A methionine marked the binding site on the GTA-gp10 family protein from an unclassified Sphingomonas, lying on a helix beside a largely nonpolar surface of leucines, valines and glycines. A 94-residue helical minibinder was varied against this site, with each mutant built on the running best. All structures and binding outcomes were computational predictions, and none was measured in the laboratory.

Target sequence: MATANGEVSFEVDGTRHTLRYGINELCRLEDRLDIDVTAIAQKMAAGLNMRTLRTIFACGLGGDVGDEAAGTIINGVGLQIAGELVGEAMQAAFPSAEGKAQKPVKKPAGTGSTS

Starting binder sequence: SKKEAKKIKKLAKKIAKDFVEKIKGISPAEILAIVFPFSFAAFHLEVEGEISSSLAKFLQKQMKRLKKVAKDEGEEELEKDIEKNMKLVDEFVN

The predicted pose of the binder on its target:
Amino acid sequence: MATANGEVSFEVDGTRHTLRYGINELCRLEDRLDIDVTAIAQKMAAGLNMRTLRTIFACGLGGDVGDEAAGTIINGVGLQIAGELVGEAMQAAFPSAEGKAQKPVKKPAGTGSTS
Amino acid sequence: SKKEAKKIKKLAKKIAKDFVEKIKGISPAEILAIVFPFSFAAFHLEVEGEISSSLAKFLQKQMKRLKKVAKDEGEEELEKDIEKNMKLVDEFVN
Repeated sequence: MATANGEVSFEVDGTRHTLRYGINELCRLEDRLDIDVTAIAQKMAAGLNMRTLRTIFACGLGGDVGDEAAGTIINGVGLQIAGELVGEAMQAAFPSAEGKAQKPVKKPAGTGSTS
Repeated sequence: SKKEAKKIKKLAKKIAKDFVEKIKGISPAEILAIVFPFSFAAFHLEVEGEISSSLAKFLQKQMKRLKKVAKDEGEEELEKDIEKNMKLVDEFVN
């Protein structure tokens, strides 16, 4: 489930994992792929492969999670779900132009039912 | 199936190009987030021969969000292009 800070949590074999794609994770991805985020987006649009997916997943898991550990986690959660989790985490961290424009900011002011 | 994956990759390229050119203030990270679901769906089609209804519904949700963005930005041609290409995604939801 995605949180307000762009994290998505899931469980594999009793172990909880969290995916996120903040600035640090994206910088790590740029380092691992040796290209910037613009080029990564172009590369994926031309064709995603398993090696790139595994590295994207690893970077989203945080810490020192390497490609092989990420691959093991992908095997455990399933390829389809892994891709969906990454997509949800990226969307939560960097929503396309559907930002905060026009959204009212409401205080939690204890406005209860008035009926 | 290989034809379907190529169509989705072409869609990903077109969406990325159009949004970079037409949507003000969109960042490379936002473009990455837009492109990834389509790139993954195409990849999944190549590997597994199909995509699940859940992944297809996820793509539909993304297309609807992108259509709304185009509409809110006043990009009428882009909005119509997205609506036209939603038919490709809709075929997978079945």

## Mutant 1: D72E

With D72E in place, the binder was predicted to match the starting design, which remained the running best. Neither aspartate nor glutamate at this helix 3 position made steady contact with the target, and the charge was conserved.

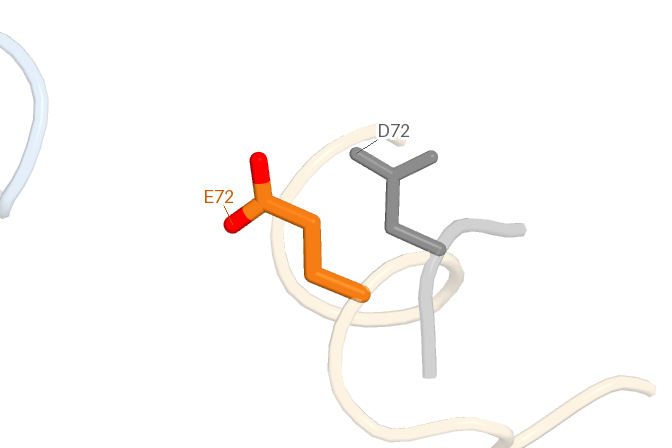
D72E, with the old side chain gray and the new one orange; target residues, blue in other close-ups, are too distant to appear. Each close-up shows one of several predicted models, with close polar atoms joined by dashes; the text follows the consensus of the predictions, so the two can differ.

## Mutant 2: P37I

P37I was predicted to be unfavorable for binding. Neither residue at this helix 2 position steadily touched the target, but contacts shifted along the helix: binder V35 and F36 gained target A41 and I56, respectively, while binder P28 lost T38. Proline often bends a helix and may have helped shape this one to the site.

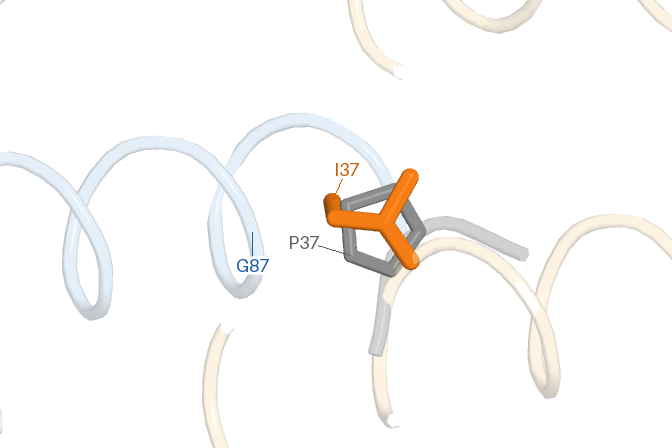
P37I, shown with target G87.

## Mutant 3: F43Y

For F43Y, the predicted outcome was a loss of affinity. Binder F43, on helix 2, lay against target L48, N49, M50, L53 and L79, whereas tyrosine no longer reached L53 or L79. Its hydroxyl was probably poorly accommodated among these leucines.

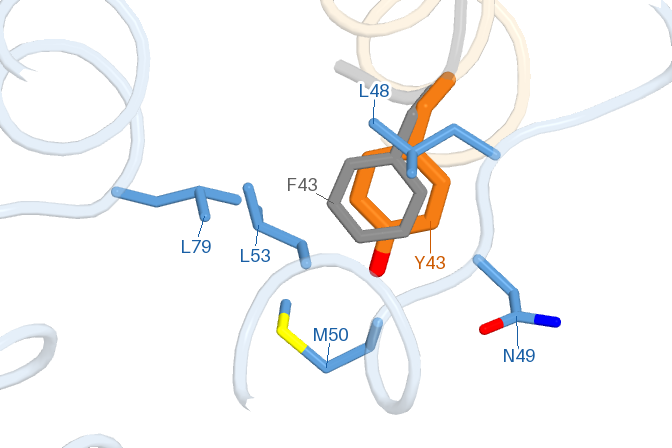
F43Y, shown with target L48, N49, M50, L53 and L79.

## Mutant 4: A29F

With A29F in place, the binder was expected to perform about as well as the running best, and the change was not kept. Alanine, early in helix 2, touched only target F94; phenylalanine also reached I23, L26 and V37. The contacts did not explain why this wider nonpolar packing brought no benefit.

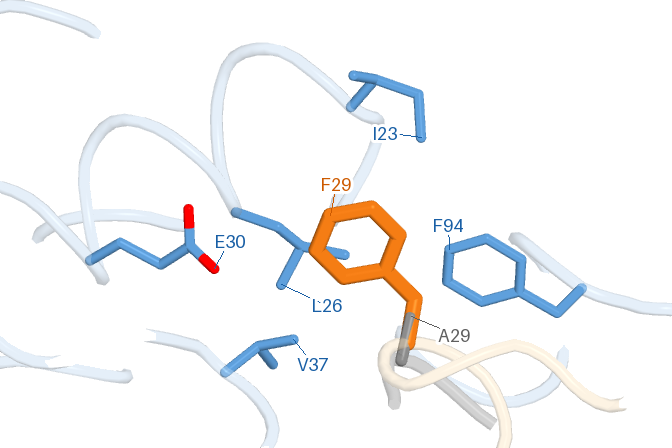
A29F, shown with target I23, L26, E30, V37 and F94.

## Mutant 5: S39D

S39D was predicted to be strongly unfavorable for binding. Binder S39, on helix 2, rested against target M44 and hydrogen-bonded to its backbone. Aspartate touched M44 and L48 but bonded to the A45 backbone instead, while binder V35 exchanged target M44 and A45 for A41. Losing the original bond and partly burying a charge probably both carried a cost.

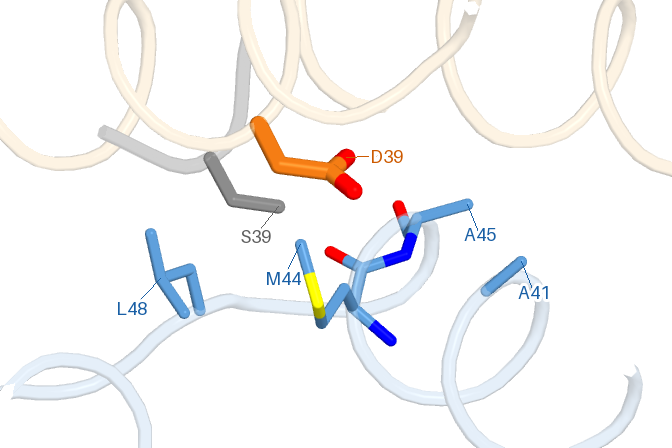
S39D, shown with target A41, M44, A45 and L48.

## Mutant 6: S39L

For S39L, a large loss of affinity was predicted. Leucine contacted target M44 and A45, but its side chain could not replace the serine's hydrogen bond, and the binder shifted on the target. Together with S39D, this suggested a need for a small, neutral hydrogen-bond donor here.

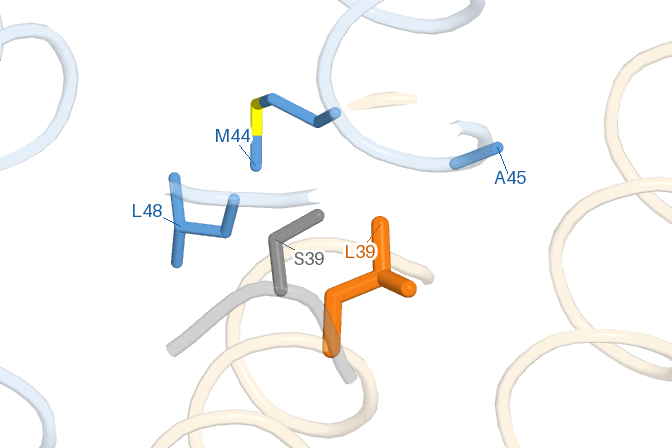
S39L, shown with target M44, A45 and L48.

## Mutant 7: F40Y

With F40Y in place, the binder was predicted to underperform the running best. This helix 2 ring kept its contacts with target L48, L53, L79, Q80 and G83 and added hydrogen bonds to the L79 and Q80 backbone. Those bonds may not have repaid the cost of removing the hydroxyl from water.

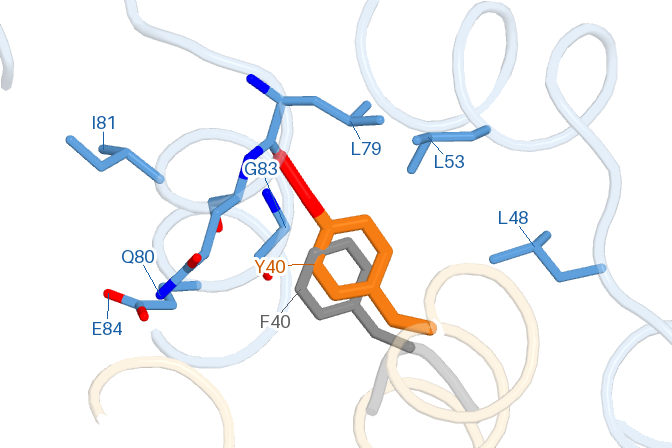
F40Y, shown with target L48, L53, L79, Q80 and G83.

## Mutant 8: A29E+S39L

A29E+S39L was computed to be unfavorable for binding. Binder E29 kept the alanine's contact with target F94 and added L26, while binder L39 again lacked the bond to the target M44 backbone. The decline was smaller than with S39L alone, so glutamate may have partly compensated in this background.

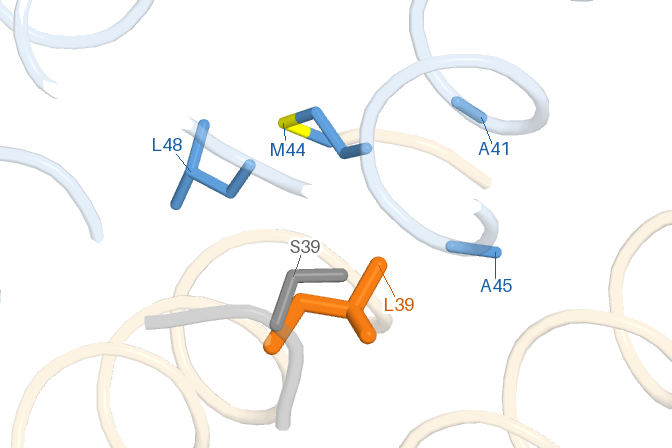
S39L from the double mutant, shown with target A41, M44, A45 and L48.

## Mutant 9: K9G+A29S

The prediction for K9G+A29S was reduced affinity. Binder K9, on helix 1, had only grazed target A45, A46 and G47, and glycine made no steady contact. Binder S29 touched target F94, as alanine had. Glycine may have loosened the helix, or serine may have suited its nonpolar neighbor less well; neither change was tested alone.

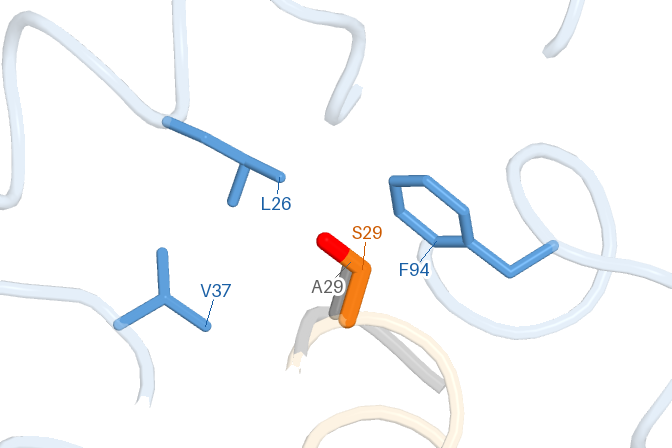
A29S, shown with target L26, V37 and F94.

## Mutant 10: F36M

With F36M in place, the binder was predicted to fall far below the running best. Binder F36, midway along helix 2, sat among target M44, L53, G83, V86, G87 and M90. Methionine reached only M44, I56 and V86. The target's glycines leave room for a broad ring, which a narrow, flexible chain probably could not fill.

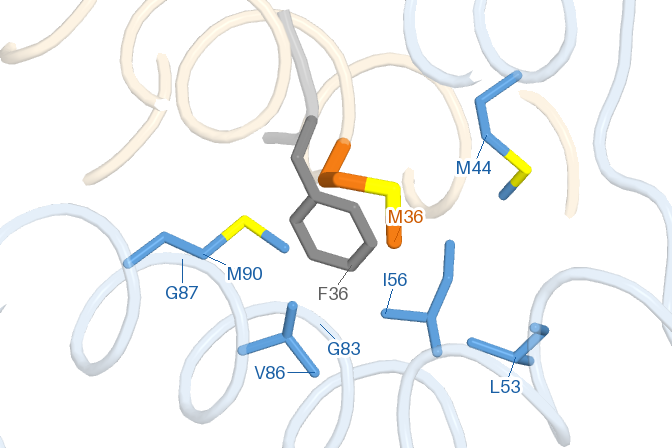
F36M, shown with target M44, L53, I56, G83, V86, G87 and M90.

## Mutant 11: H44Y

H44Y was predicted to be favorable for binding, and this mutant became the running best. Late in helix 2, tyrosine contacted target L79 and Q80, just as histidine had. Elsewhere, binder V35 gained target A41 and binder V69 gained F94, while binder P28 and A29 lost T38 and F94, respectively. The larger ring may have covered the same patch more fully, although the contacts did not establish a cause.

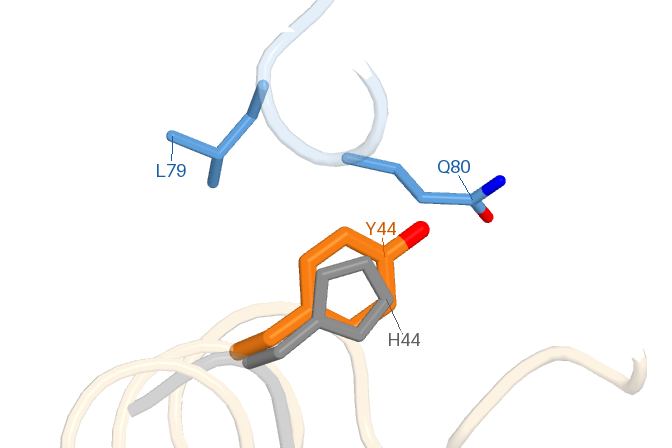
H44Y, shown with target L79 and Q80.

## Mutant 12: F36M+R65E

For F36M+R65E, the computed outcome was a large loss of affinity. Binder M36 kept target M44, V86 and M90 but lost L53, I56, G83 and G87. On helix 3, glutamate gave up the arginine's contacts with target Q91 and F94, and the binder moved on the site. F36M had been very damaging alone, so the contribution of R65E remained unclear.

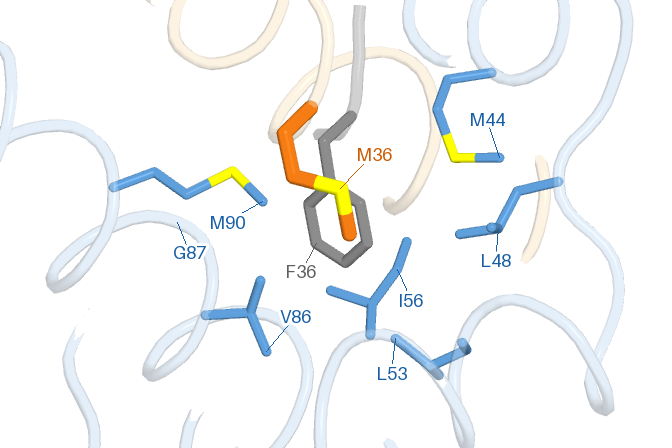
F36M from the double mutant, shown with target M44, L48, L53, I56, V86, G87 and M90.

## Mutant 13: S54L+K68E

With S54L+K68E in place, the binder was predicted to match the running best, and neither helix 3 change was retained. Position 54 traded a hydrogen bond to target E84 for packing against Q80, possibly an even exchange. Position 68 had no steady target contact with either charge.

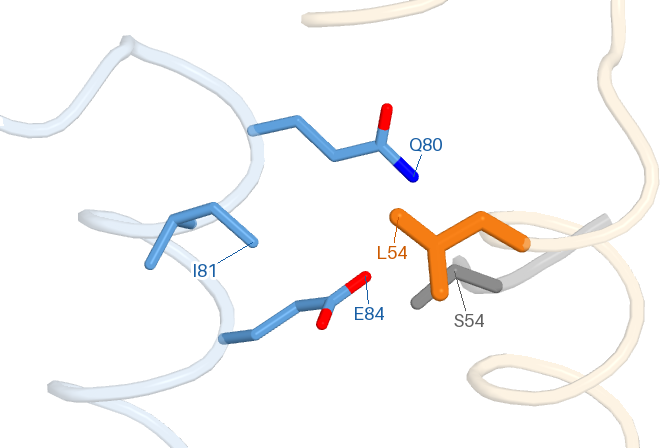
S54L, shown with target Q80, I81 and E84.

## Mutant 14: I34F+E76K

I34F+E76K was modelled as favorable for binding, and both changes joined H44Y in the running best. On helix 2, binder I34 had touched target F94, whereas F34 lay against Q91. Position 76, on helix 4, made no steady contact before or after. Helix 1 contacts also moved: binder A16 and V20 replaced K13 against target A45, and V20 reached Q42. Ring packing on the glutamine or the altered charge could have helped, but the changes were not separated.

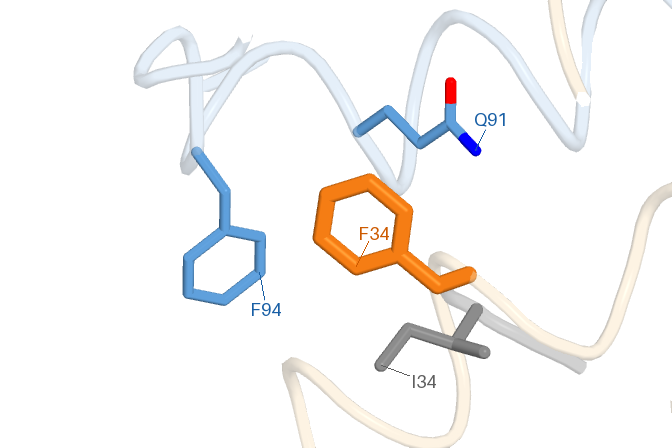
I34F, shown with target Q91 and F94.

## Mutant 15: L32I

L32I gave a predicted loss of affinity. Isoleucine kept this helix 2 leucine's contacts with target V37, I40, A41 and M90 and added M44. However, binder A16 and V20 lost their recently gained contacts. Branching close to the backbone suits a helix less well and may have altered how the binder sat.

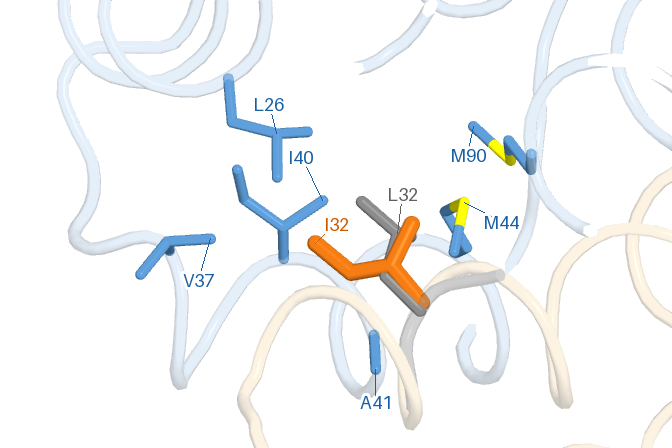
L32I, shown with target L26, V37, I40, A41, M44 and M90.

## Mutant 16: A16T+F43L

With A16T+F43L in place, the binder was expected to underperform the running best. Position 16, on helix 1, moved from target A45 to Q42. Binder L43 kept target L48, N49 and M50 but exchanged L79 for L53. The loss of L79 echoed F43Y and may have mattered, although threonine could also have been responsible.

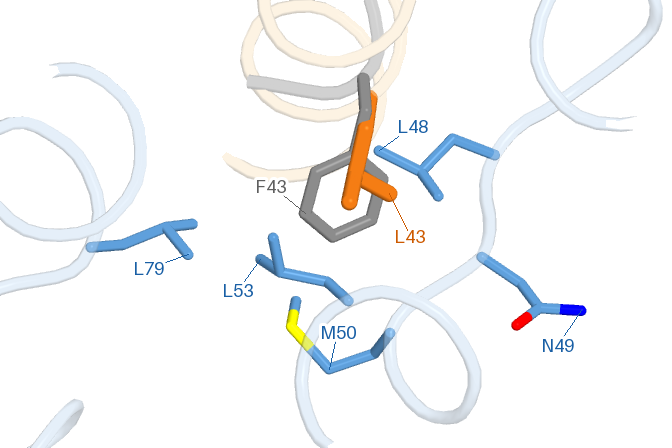
F43L, shown with target L48, N49, M50, L53 and L79.

## Mutant 17: K13G+E30D

K13G+E30D was predicted to be unfavorable for binding. Binder K13 had only brushed target A45 and A46, and glycine still brushed A45. On helix 2, binder E30 had rested against target F94, whereas the shorter aspartate made only marginal contact with F94 and A97. Shorter reach, a more flexible helix 1, or both could have accounted for the decline.

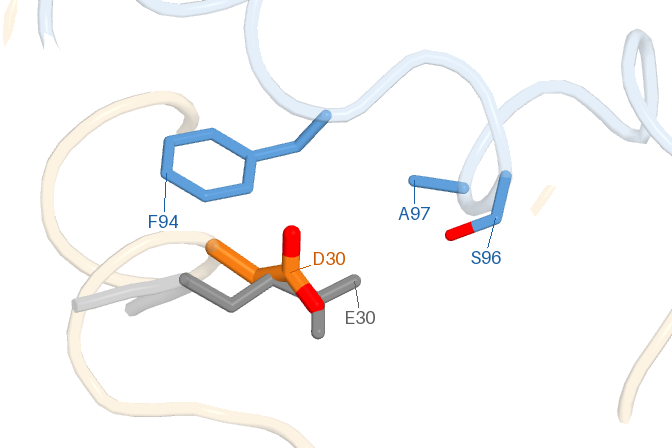
E30D, shown with target F94, S96 and A97.

## Mutant 18: F40T

For F40T, the predicted outcome was a large loss of affinity. Threonine retained target L48 and G83 but lost the phenylalanine's contacts with L53, L79 and Q80, and binder F36 also lost L53. The small polar side chain probably left the nonpolar center of the interface underfilled.

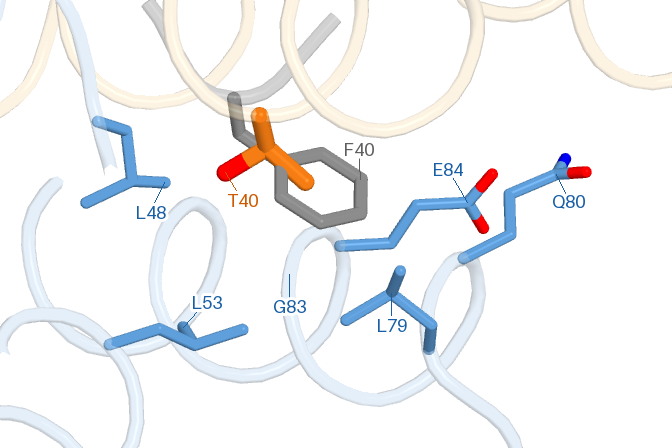
F40T, shown with target L48, L53, L79, Q80, G83 and E84.

## Final design and target preferences

The best design overall was mutant 14, which carried I34F+H44Y+E76K. It was predicted to bind far better than the start, and its interface was modelled with confidence.

Final binder sequence: SKKEAKKIKKLAKKIAKDFVEKIKGISPAEILAFVFPFSFAAFYLEVEGEISSSLAKFLQKQMKRLKKVAKDEGEKELEKDIEKNMKLVDEFVN

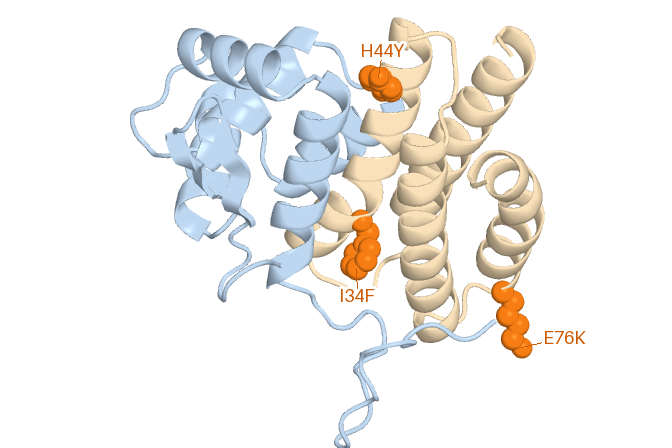
The final complex, with the target pale blue, the binder pale orange and the side chains changed by I34F+H44Y+E76K as orange spheres.

The predictions favored an interface carried by binder helix 2, with phenylalanines at 36, 40 and 43 covering the nonpolar surface around target L48, L53, L79, G83 and G87. They also favored serine at binder position 39, bonded to the target M44 backbone, leucine over isoleucine at 32, and tyrosine over histidine at 44. Binder F34 and K76 were supported only as a pair. Beside this core, binder K61 and R65 formed salt bridges with target E88, and binder Q62 and R65 hydrogen-bonded to Q91, although these interactions were not tested individually.

The predictions argued most strongly against methionine at binder position 36, threonine at 40, and charge or bulk at 39. They also disfavored adding a hydroxyl to the rings at 40 or 43, replacing P37 with isoleucine, and both pairs of changes that put glycine in helix 1. Extra contacts alone, as with A29F and F40Y, did not ensure better predicted binding.